Biochemist: Which surface does this 67-residue minibinder cover on its target, a histidine kinase from Nostoc?

The target sequence, possibly a single domain, is: MTSDIKPIFAILTDEGSAIDWNRLLTEILNAFDCSTGSIHTLDQDSQLLHLKAYQGIPELLLPKMTLIPIGKGMAGVAAERKRPVQICNLQTDESGVARPSAKETKVEGSIAVPLMLNGRLHGILGIAKPVPYEFTPQEEETLIEIGEAISWKIVS

The starting binder is: NPEEEIRQFLFWAIDLGLIDPAMGAKSFKDYTKEEFQKVLDDLKKNLSPSEYEKAKKFLEEFRKKLQ

Computed backbone of the complex, before any changes:
């Protein structure tokens, strides 16, 4: 269930402020009823995704989240493909071989969405639920629009 | 909440490619000894020694609480 996205766009359209990345992530998680997430921005020179905000990520794994190469993990794959990637779709698209436990089971919902503007990648937004869930096309479109607004704010 | 913490750990470990995604098919409390060892073996391959020791301690402590 998607609730009100107005707080997200209030942050992104505030001309007088730099992005408060942690607050932005919190409002996105609230709007999509998600418990975990992250925002990475792309360093155009190094082509590495740099962690800007996170919630619900274990500190034990944080060193692995800080710098992500394009193509690595869900975030890196979404960056490489320049399209949203959901955990359930990743298993189907990637292997070609059925994994009954992963494919047929109650995989917690997770989506990685590239932050795109004018065909250029600026970052990755990842969000996840603590329950089995597949994000709808409408939810994907809304997340893509949020990603475009974030990208616009990054370049402005 | 320790149960939420272990769930989040395993989820992100799978997401980052640090352990076999098949481990997400059932709850950590239901892992056999062999499945638990498989997770530890995978983490040892993919984490630095210091990261591995912290992860091992974390997972072992939670598994003991479920006994």
């Amino acid at each position: 269930m998607t609730s009100d996205i107005k707080p997200i766009f209030a942050i992104l359209t505030d001309e007088g402020s730099a992005i408060d990345w942690n607050r932005l992530l919190t409002e996105i998680l609230n709007a999509f009823d998600c418990s975990t997430g992250s925002i990475h921005t792309l360093d155009q020179d190094s082509q590495l995704l740099h962690l800007k905000a996170y919630q619900g990520i274990p500190e034990l794994l944080l060193p692995k989240m800080t710098l992500i190469p394009i193509g690595k993990g869900m975030a890196g794959v979404a960056a490489e493909r320049k399209r949203p990637v959901q955990i359930c779709n990743l298993q189907t698209d990637e292997s070609g071989v059925a994994r009954p436990s992963a494919k047929e089971t109650k995989v917690e919902g997770s989506i990685a969405v590239p932050l795109m503007l004018n065909g250029r990648l600026h970052g990755i937004l990842g969000i996840a639920k603590p329950v089995p869930y597949e994000f709808t096309p409408q939810e994907e479109e809304t997340l893509i629009e949020i990603g475009e607004a974030i990208s616009w704010k990054i370049v402005s | 909440n320790p149960e939420e913490e272990i769930r989040q750990f395993l989820f992100w470990a799978i997401d980052l490619g640090l352990i076999d995604p098949a481990m997400g098919a059932k709850s950590f409390k239901d892992y056999t000894k062999e499945e638990f060892q498989k997770v530890l073996d995978d983490l040892k391959k993919n984490l630095s020694p210091s990261e591995y020791e912290k992860a091992k301690k974390f997972l072992e402590e939670f598994r003991k609480k479920l006994q």

Structural biologist: It covers a patch of strands, helices and loops, mainly using its first helix. All the structures and binding outcomes here come from computation, not measurement.

Biochemist: The binder's Leu16, in helix 1, rests against the target's Leu61 and Met65. Does Leu16 to Asp compromise binding relative to the starting design?

Structural biologist: Yes, it is predicted to. No reliable pose emerges, but a charged carboxylate probably suits those nonpolar neighbours poorly. The start remains the running best.

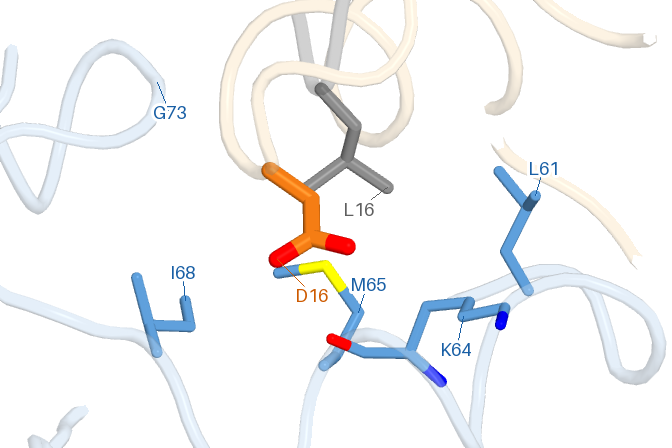
Leu16 to Asp, with the old side chain gray, the new one orange, and target residues including Leu61 and Met65 blue. Each close-up shows one of several predicted models, with close polar atoms joined by dashes; the text counts only contacts that most of the models share.

Biochemist: In helix 4, Ala55 grazes the target's Leu60 and Phe58 packs against it. Which direction does affinity move with Ala55 to Asp plus Phe58 to Gln?

Structural biologist: Downward, in the prediction. Both new residues contact Leu60, and Asp55 forms a salt bridge to the target's Lys64 while the binder's Glu51 loses its own. That may merely swap bridges while surrounding a leucine with polar groups.

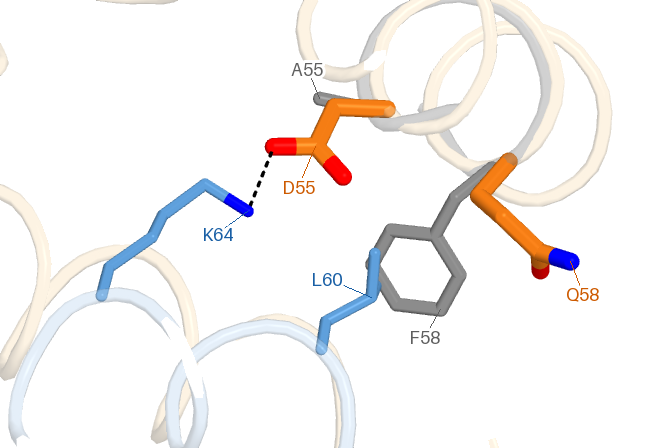
Ala55 to Asp and Phe58 to Gln beside target Leu60 and Lys64, with the old binder laid onto the new pose.

Biochemist: In helix 1, Arg7 touches the target's Glu108, Phe11 its Glu108, Ser110 and Ala128, and Leu16 its Leu61 and Met65. Can I order Arg7 to Lys, Phe11 to Gln and Leu16 to Met without worrying about losing binding?

Structural biologist: No, predicted binding drops sharply, with no dependable pose. I suspect the loss of Phe11's nonpolar surface, though the substitutions aren't separated.

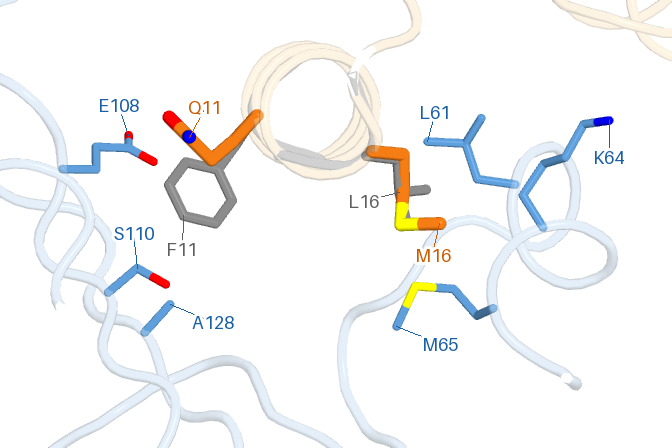
Leu16 to Met and Phe11 to Gln, laid onto the earlier pose near target Leu61, Met65, Ser110 and Ala128.

Biochemist: Loop residue Leu18 brushes the target's Leu61 and Lys64, Asn46 in helix 3 hydrogen-bonds to that lysine through its backbone, and Phe58 meets target Leu60. Do Leu18 to Asp, Asn46 to Arg and Phe58 to His compromise binding?

Structural biologist: Yes, severely, by the prediction. The pose is too uncertain for contacts to explain it, but making two hydrophobic positions polar could contribute.

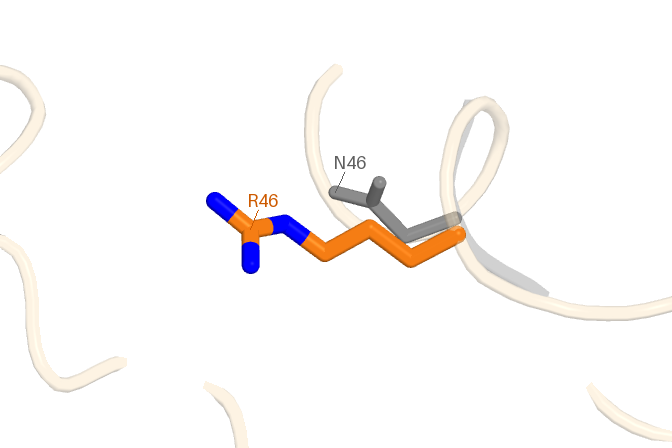
Asn46 to Arg, laid onto the earlier pose.

Biochemist: Leu16 and Phe58 cover the target's Leu60, Leu61 and Met65, while Glu51 in helix 4 pairs with its Lys64. Where does affinity go with Leu16 to Val, Glu51 to Tyr and Phe58 to Glu?

Structural biologist: Predicted affinity goes down. This candidate can't be placed confidently; giving up a salt bridge and hydrophobic bulk together is a plausible cause.

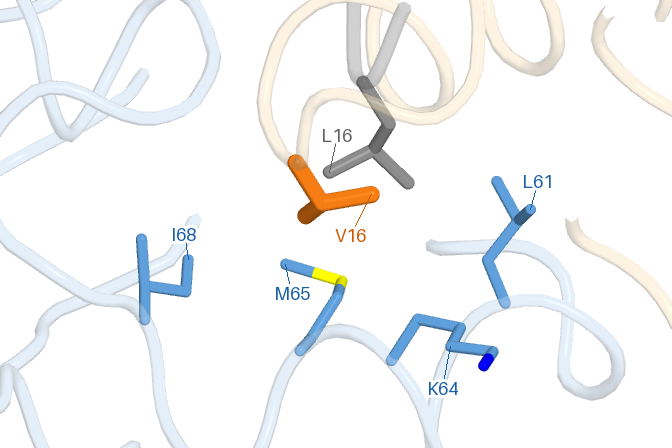
Leu16 to Val near target Leu61, Lys64, Met65 and Ile68.

Biochemist: Ser27, in a binder loop, has no steady target contact. Can I order Ser27 to Glu without risking binding?

Structural biologist: Yes, binding is predicted to improve, making this the running best. Glu27 lies against the target's Lys106, where opposite charges probably help. Binder Phe11, Pro21 and Gly24 also gain contacts with target Ile87, Leu90 and Thr105 respectively, while Phe58 loses its packing against Leu60.

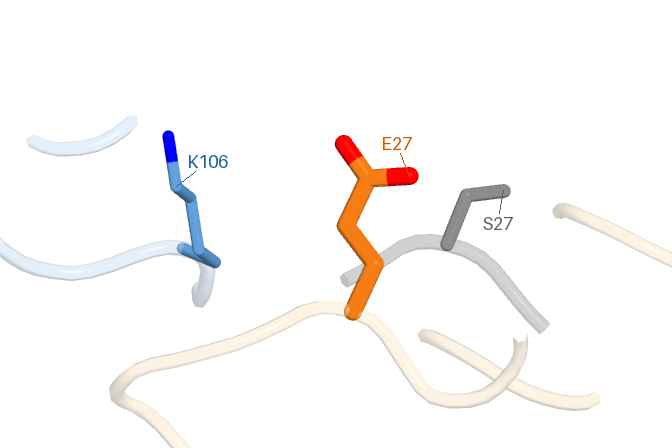
Ser27 to Glu beside target Lys106.

Biochemist: In helix 1, Gln8 now skims the target's Glu108, and Phe11 sits among its Ile87, Val107, Glu108, Ser110 and Ala128. Do Gln8 to Glu and Phe11 to Ser compromise binding?

Structural biologist: Yes, the computed loss is large, leaving no trustworthy pose. Serine probably leaves that space unfilled, and Glu8 could repel Glu108; either might be responsible.

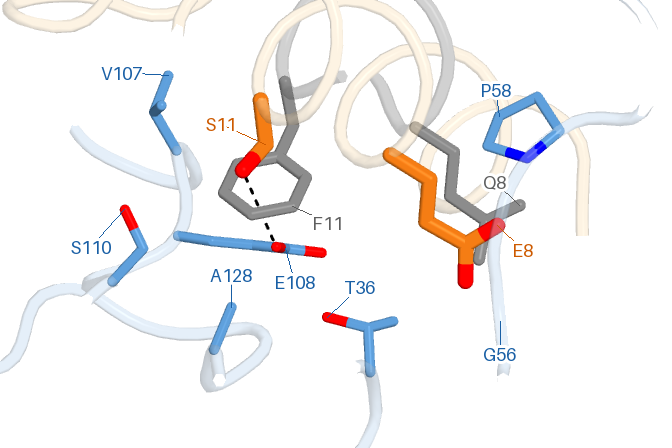
Phe11 to Ser and Gln8 to Glu near target Val107, Glu108, Ser110 and Ala128.

Biochemist: Asp15, in helix 1, touches the target's Met74, and their backbones hydrogen-bond. Which way does affinity move with Asp15 to Tyr?

Structural biologist: Strongly upward in the prediction, so it carries forward. Tyr15 packs against the target's Met74, Ala75 and Gly126, makes backbone hydrogen bonds with the first two, and bonds to Gly126's backbone. The ring likely fills a largely nonpolar recess while its hydroxyl finds a partner.

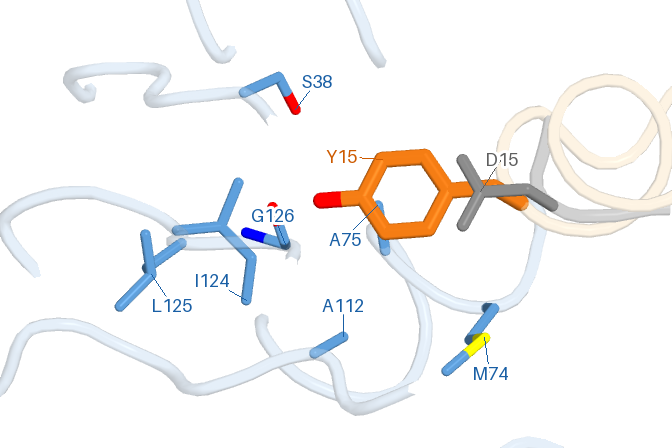
Asp15 to Tyr among target Met74, Ala75, Ala112 and Gly126.

Biochemist: Arg7 now leans on the target's Val107. Can I order Arg7 to Asp without losing binding?

Structural biologist: Yes, binding is expected to hold steady, though the running best keeps arginine. Asp7 only grazes the target's Glu108, and binder Gln8 and Phe11 lose some contacts. Position 7 seems to contribute little.

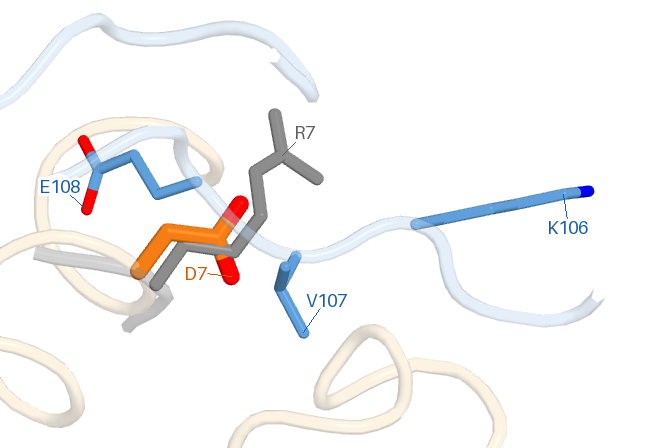
Arg7 to Asp near target Lys106, Val107 and Glu108.

Biochemist: Gln8 bonds to the backbone of target Gly56 and touches Pro58 and Glu108. The binder's own Lys64, in helix 4, has no steady contact. Do Gln8 to Arg and Lys64 to Arg compromise binding?

Structural biologist: No, they're a predicted improvement, and both are kept. Arg8 retains those contacts and adds a salt bridge to the target's Glu108, a hydrogen bond to Ser35 and packing against Thr36. Arg64 finds no steady partner, so Arg8's reach and charge are the likelier explanation, though it isn't tested alone.

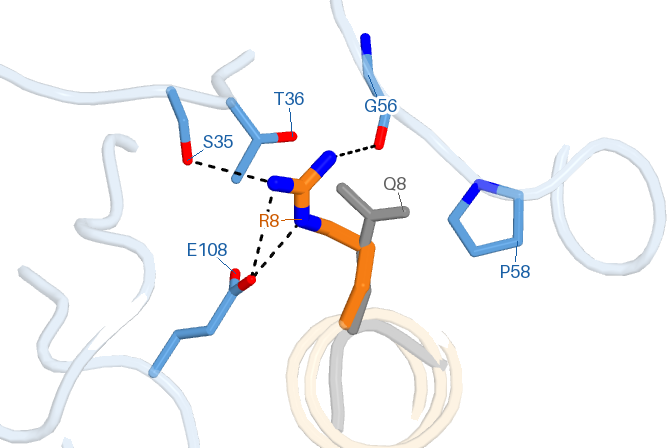
Gln8 to Arg with target Ser35, Thr36, Gly56, Pro58 and Glu108.

Biochemist: Arg7 lightly touches target Lys106 through Glu108, loop residue Gly17 skims target Lys72 and Gly73, and Lys54 in helix 4 brushes Leu60. Where does affinity go with Arg7 to Trp, Gly17 to Leu and Lys54 to Phe?

Structural biologist: Steeply downward, as computed. Trp7 spreads over the target's Thr36, Glu108 and Ala128 through Pro130, Leu17 meets Gly73, and Phe54 meets Leu60. But binder Arg8 loses its bond to Ser35 and its packing against Thr36 and Glu108. Tryptophan may crowd it out, or the loop may need glycine's flexibility.

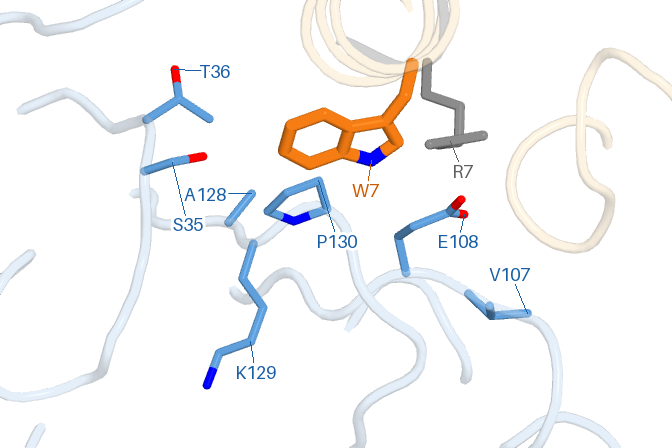
Arg7 to Trp near target Thr36, Glu108, Ala128, Lys129 and Pro130.

Biochemist: Glu27 rests on the target's Lys106. Is Glu27 to Tyr safe to order?

Structural biologist: Yes, predicted binding holds, though Glu27 stays. Tyrosine lies against the same lysine, suggesting that reaching it matters more than carrying a negative charge.

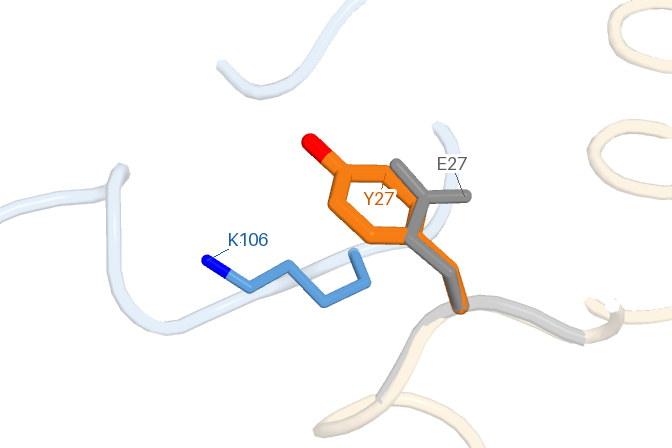
Glu27 to Tyr beside target Lys106.

Biochemist: Tyr15 engages the target's Met74, Ala75 and Gly126. In helix 2, Pro21 touches target Leu90, and Ala25 skims Gln91 and Glu104 through Lys106. Do Tyr15 to Asp, Pro21 to Asp and Ala25 to Gly compromise binding?

Structural biologist: Yes, the predicted drop is large. Asp15 keeps only Met74, Asp21 loses Leu90, Gly25 grazes target Lys106 and Val107, and binder Arg8 loses its salt bridge. Given tyrosine's earlier effect alone, its removal probably explains much of this.

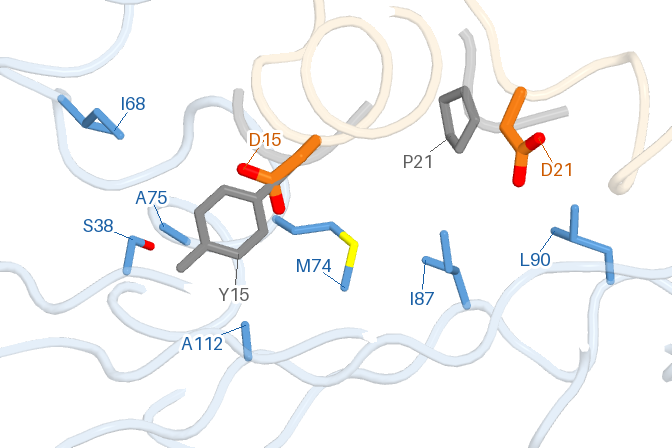
Tyr15 to Asp and Pro21 to Asp near target Met74, Ala75, Ile87 and Leu90.

Biochemist: Gly24, in helix 2, shares a backbone hydrogen bond with target Lys106, while Ala25 and Lys54 have just those glancing contacts. Which way does affinity move with Gly24 to Asp, Ala25 to His and Lys54 to Met?

Structural biologist: Nowhere much in the prediction, so none is kept. Asp24 contacts the target's Ile87 instead, perhaps offsetting the lost bond. His25 and Met54 scarcely reach its Glu104 and Leu60.

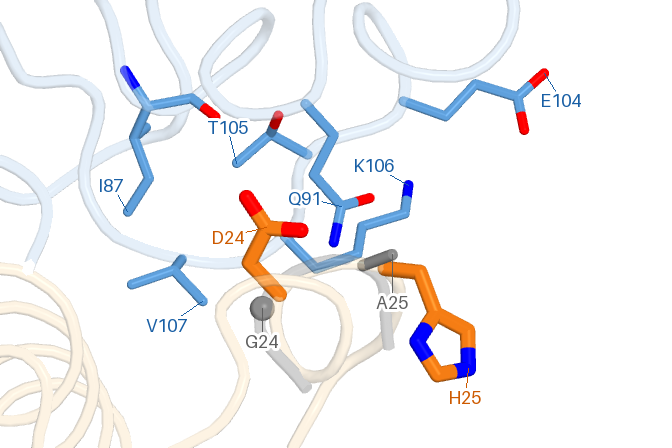
Gly24 to Asp and Ala25 to His near target Ile87, Glu104 and Lys106.

Biochemist: Glu4, in helix 1, grazes the target's Glu108, Phe11 contacts its Ser110 and Ala128, and Phe58 is back against Leu60. Can I order Glu4 to Arg, Phe11 to Met and Phe58 to Tyr without worry?

Structural biologist: Yes, binding is expected to improve, and this candidate becomes the running best. Met11 keeps both contacts and adds the target's Ile87, Val107 and Glu108, although binder Ile14 loses a backbone bond to target Met74. Arg4 and Tyr58 touch what their predecessors did. A flexible nonpolar chain may fit better at position 11, but the credit can't be divided.

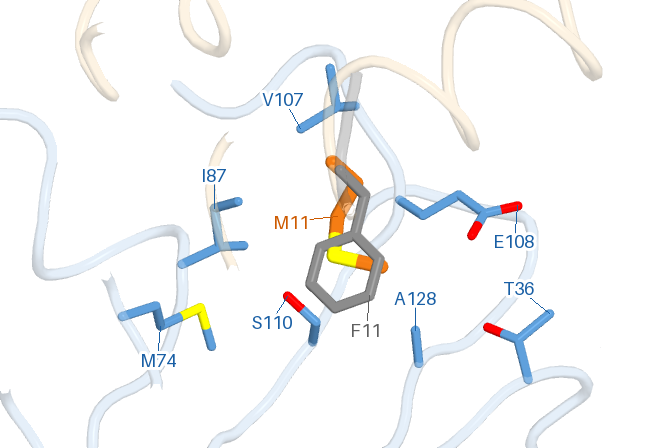
Phe11 to Met among target Ile87, Val107, Glu108, Ser110 and Ala128.

Biochemist: Ile14, in helix 1, meets the target's Ile87. In helix 4, Ala55 brushes target Leu60 and Lys65 has no steady contact. Do Ile14 to Val, Ala55 to Ser and Lys65 to Arg compromise binding?

Structural biologist: No, the prediction roughly matches the running best, which stays. Val14 touches target Met74 and Ile87, while binder Met11 loses Ile87. Ser55 and Arg65 remain peripheral, so these mild changes probably just redistribute packing.

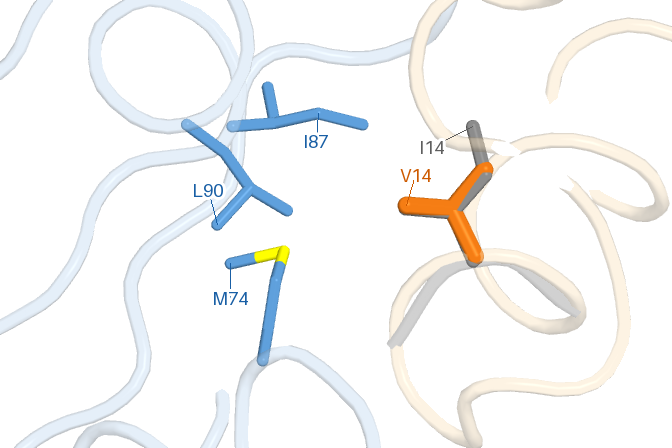
Ile14 to Val near target Met74, Ile87 and Leu90.

Biochemist: Pro21 sits on the target's Leu90, and loop residue Ser48 skims its Lys64. Where does affinity move with Pro21 to Ile and Ser48 to Thr?

Structural biologist: Computed affinity stays about level, and neither carries forward. Ile21 adds target Ile87 and Gln91, and Thr48 still skims the lysine. Binder Met11 loses target Ile87 and Ala128, which may cancel the gain.

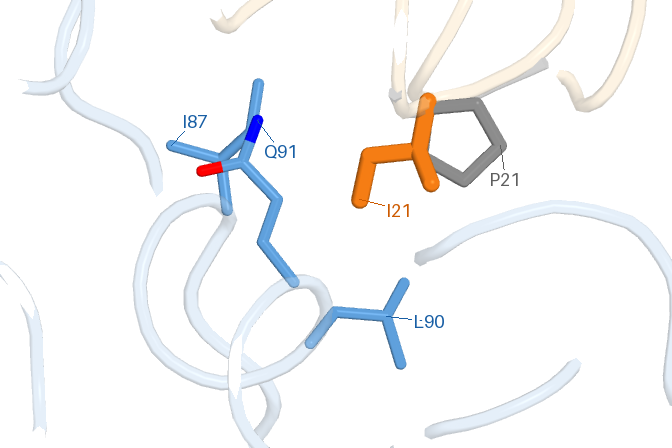
Pro21 to Ile beside target Ile87, Leu90 and Gln91.

Biochemist: Ala55 only just reaches the target's Leu60. Can I order Ala55 to Ser alone without losing binding?

Structural biologist: Yes, predicted binding is about the same, and the running best is unchanged. Serine makes the same faint contact, presumably too slight for its hydroxyl to matter.

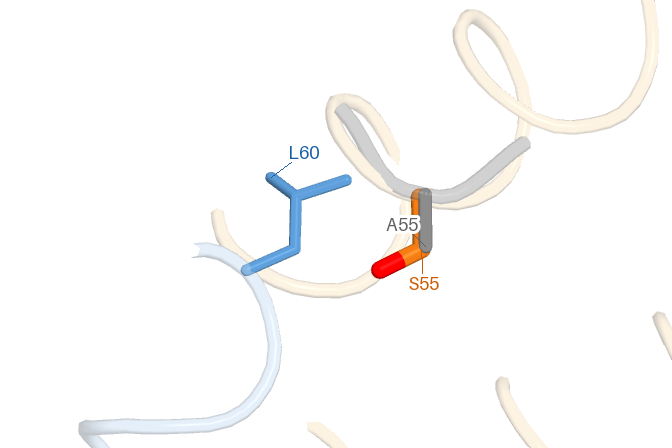
Ala55 to Ser beside target Leu60.

Biochemist: Which candidate is best overall?

Structural biologist: The one combining Glu4 to Arg, Gln8 to Arg, Phe11 to Met, Asp15 to Tyr, Ser27 to Glu, Phe58 to Tyr and the binder's Lys64 to Arg. It is predicted to bind far better than the start, with a confidently modelled interface.

Its sequence is: NPEREIRRFLMWAIYLGLIDPAMGAKEFKDYTKEEFQKVLDDLKKNLSPSEYEKAKKYLEEFRRKLQ

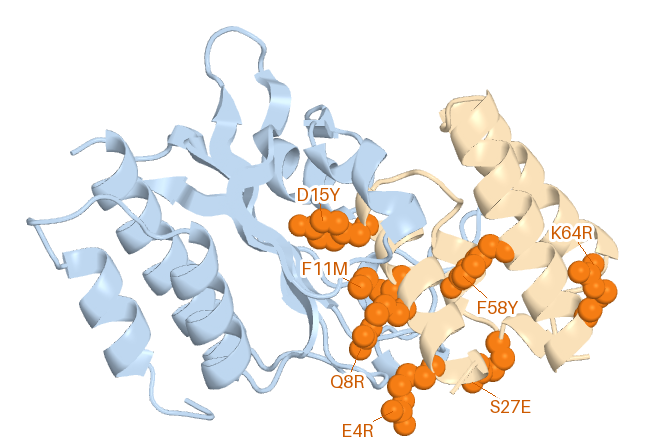
The whole final complex, with the target pale blue, the binder pale orange, and side chains that differ from the start as orange spheres.

Biochemist: So what does this target want from a binder?

Structural biologist: The predictions favor an interface carried by helix 1. The clearest preference is tyrosine at 15, packing against the target's Met74 and Ala75 and bonding to Gly126's backbone. Leucine suits position 16, and Trp12, never varied, lies alongside it on target Met65. Combined substitutions also point to arginine at 8, paired with target Glu108, and a sizeable nonpolar residue such as methionine at 11.

Beyond that helix, they favor a side chain at 27 long enough to reach target Lys106, and probably phenylalanine or tyrosine at 58 against target Leu60. They disfavor aspartate at 15 or 16 and, less certainly, glutamine or serine at 11 and bulk at 7 that crowds the binder's Arg8.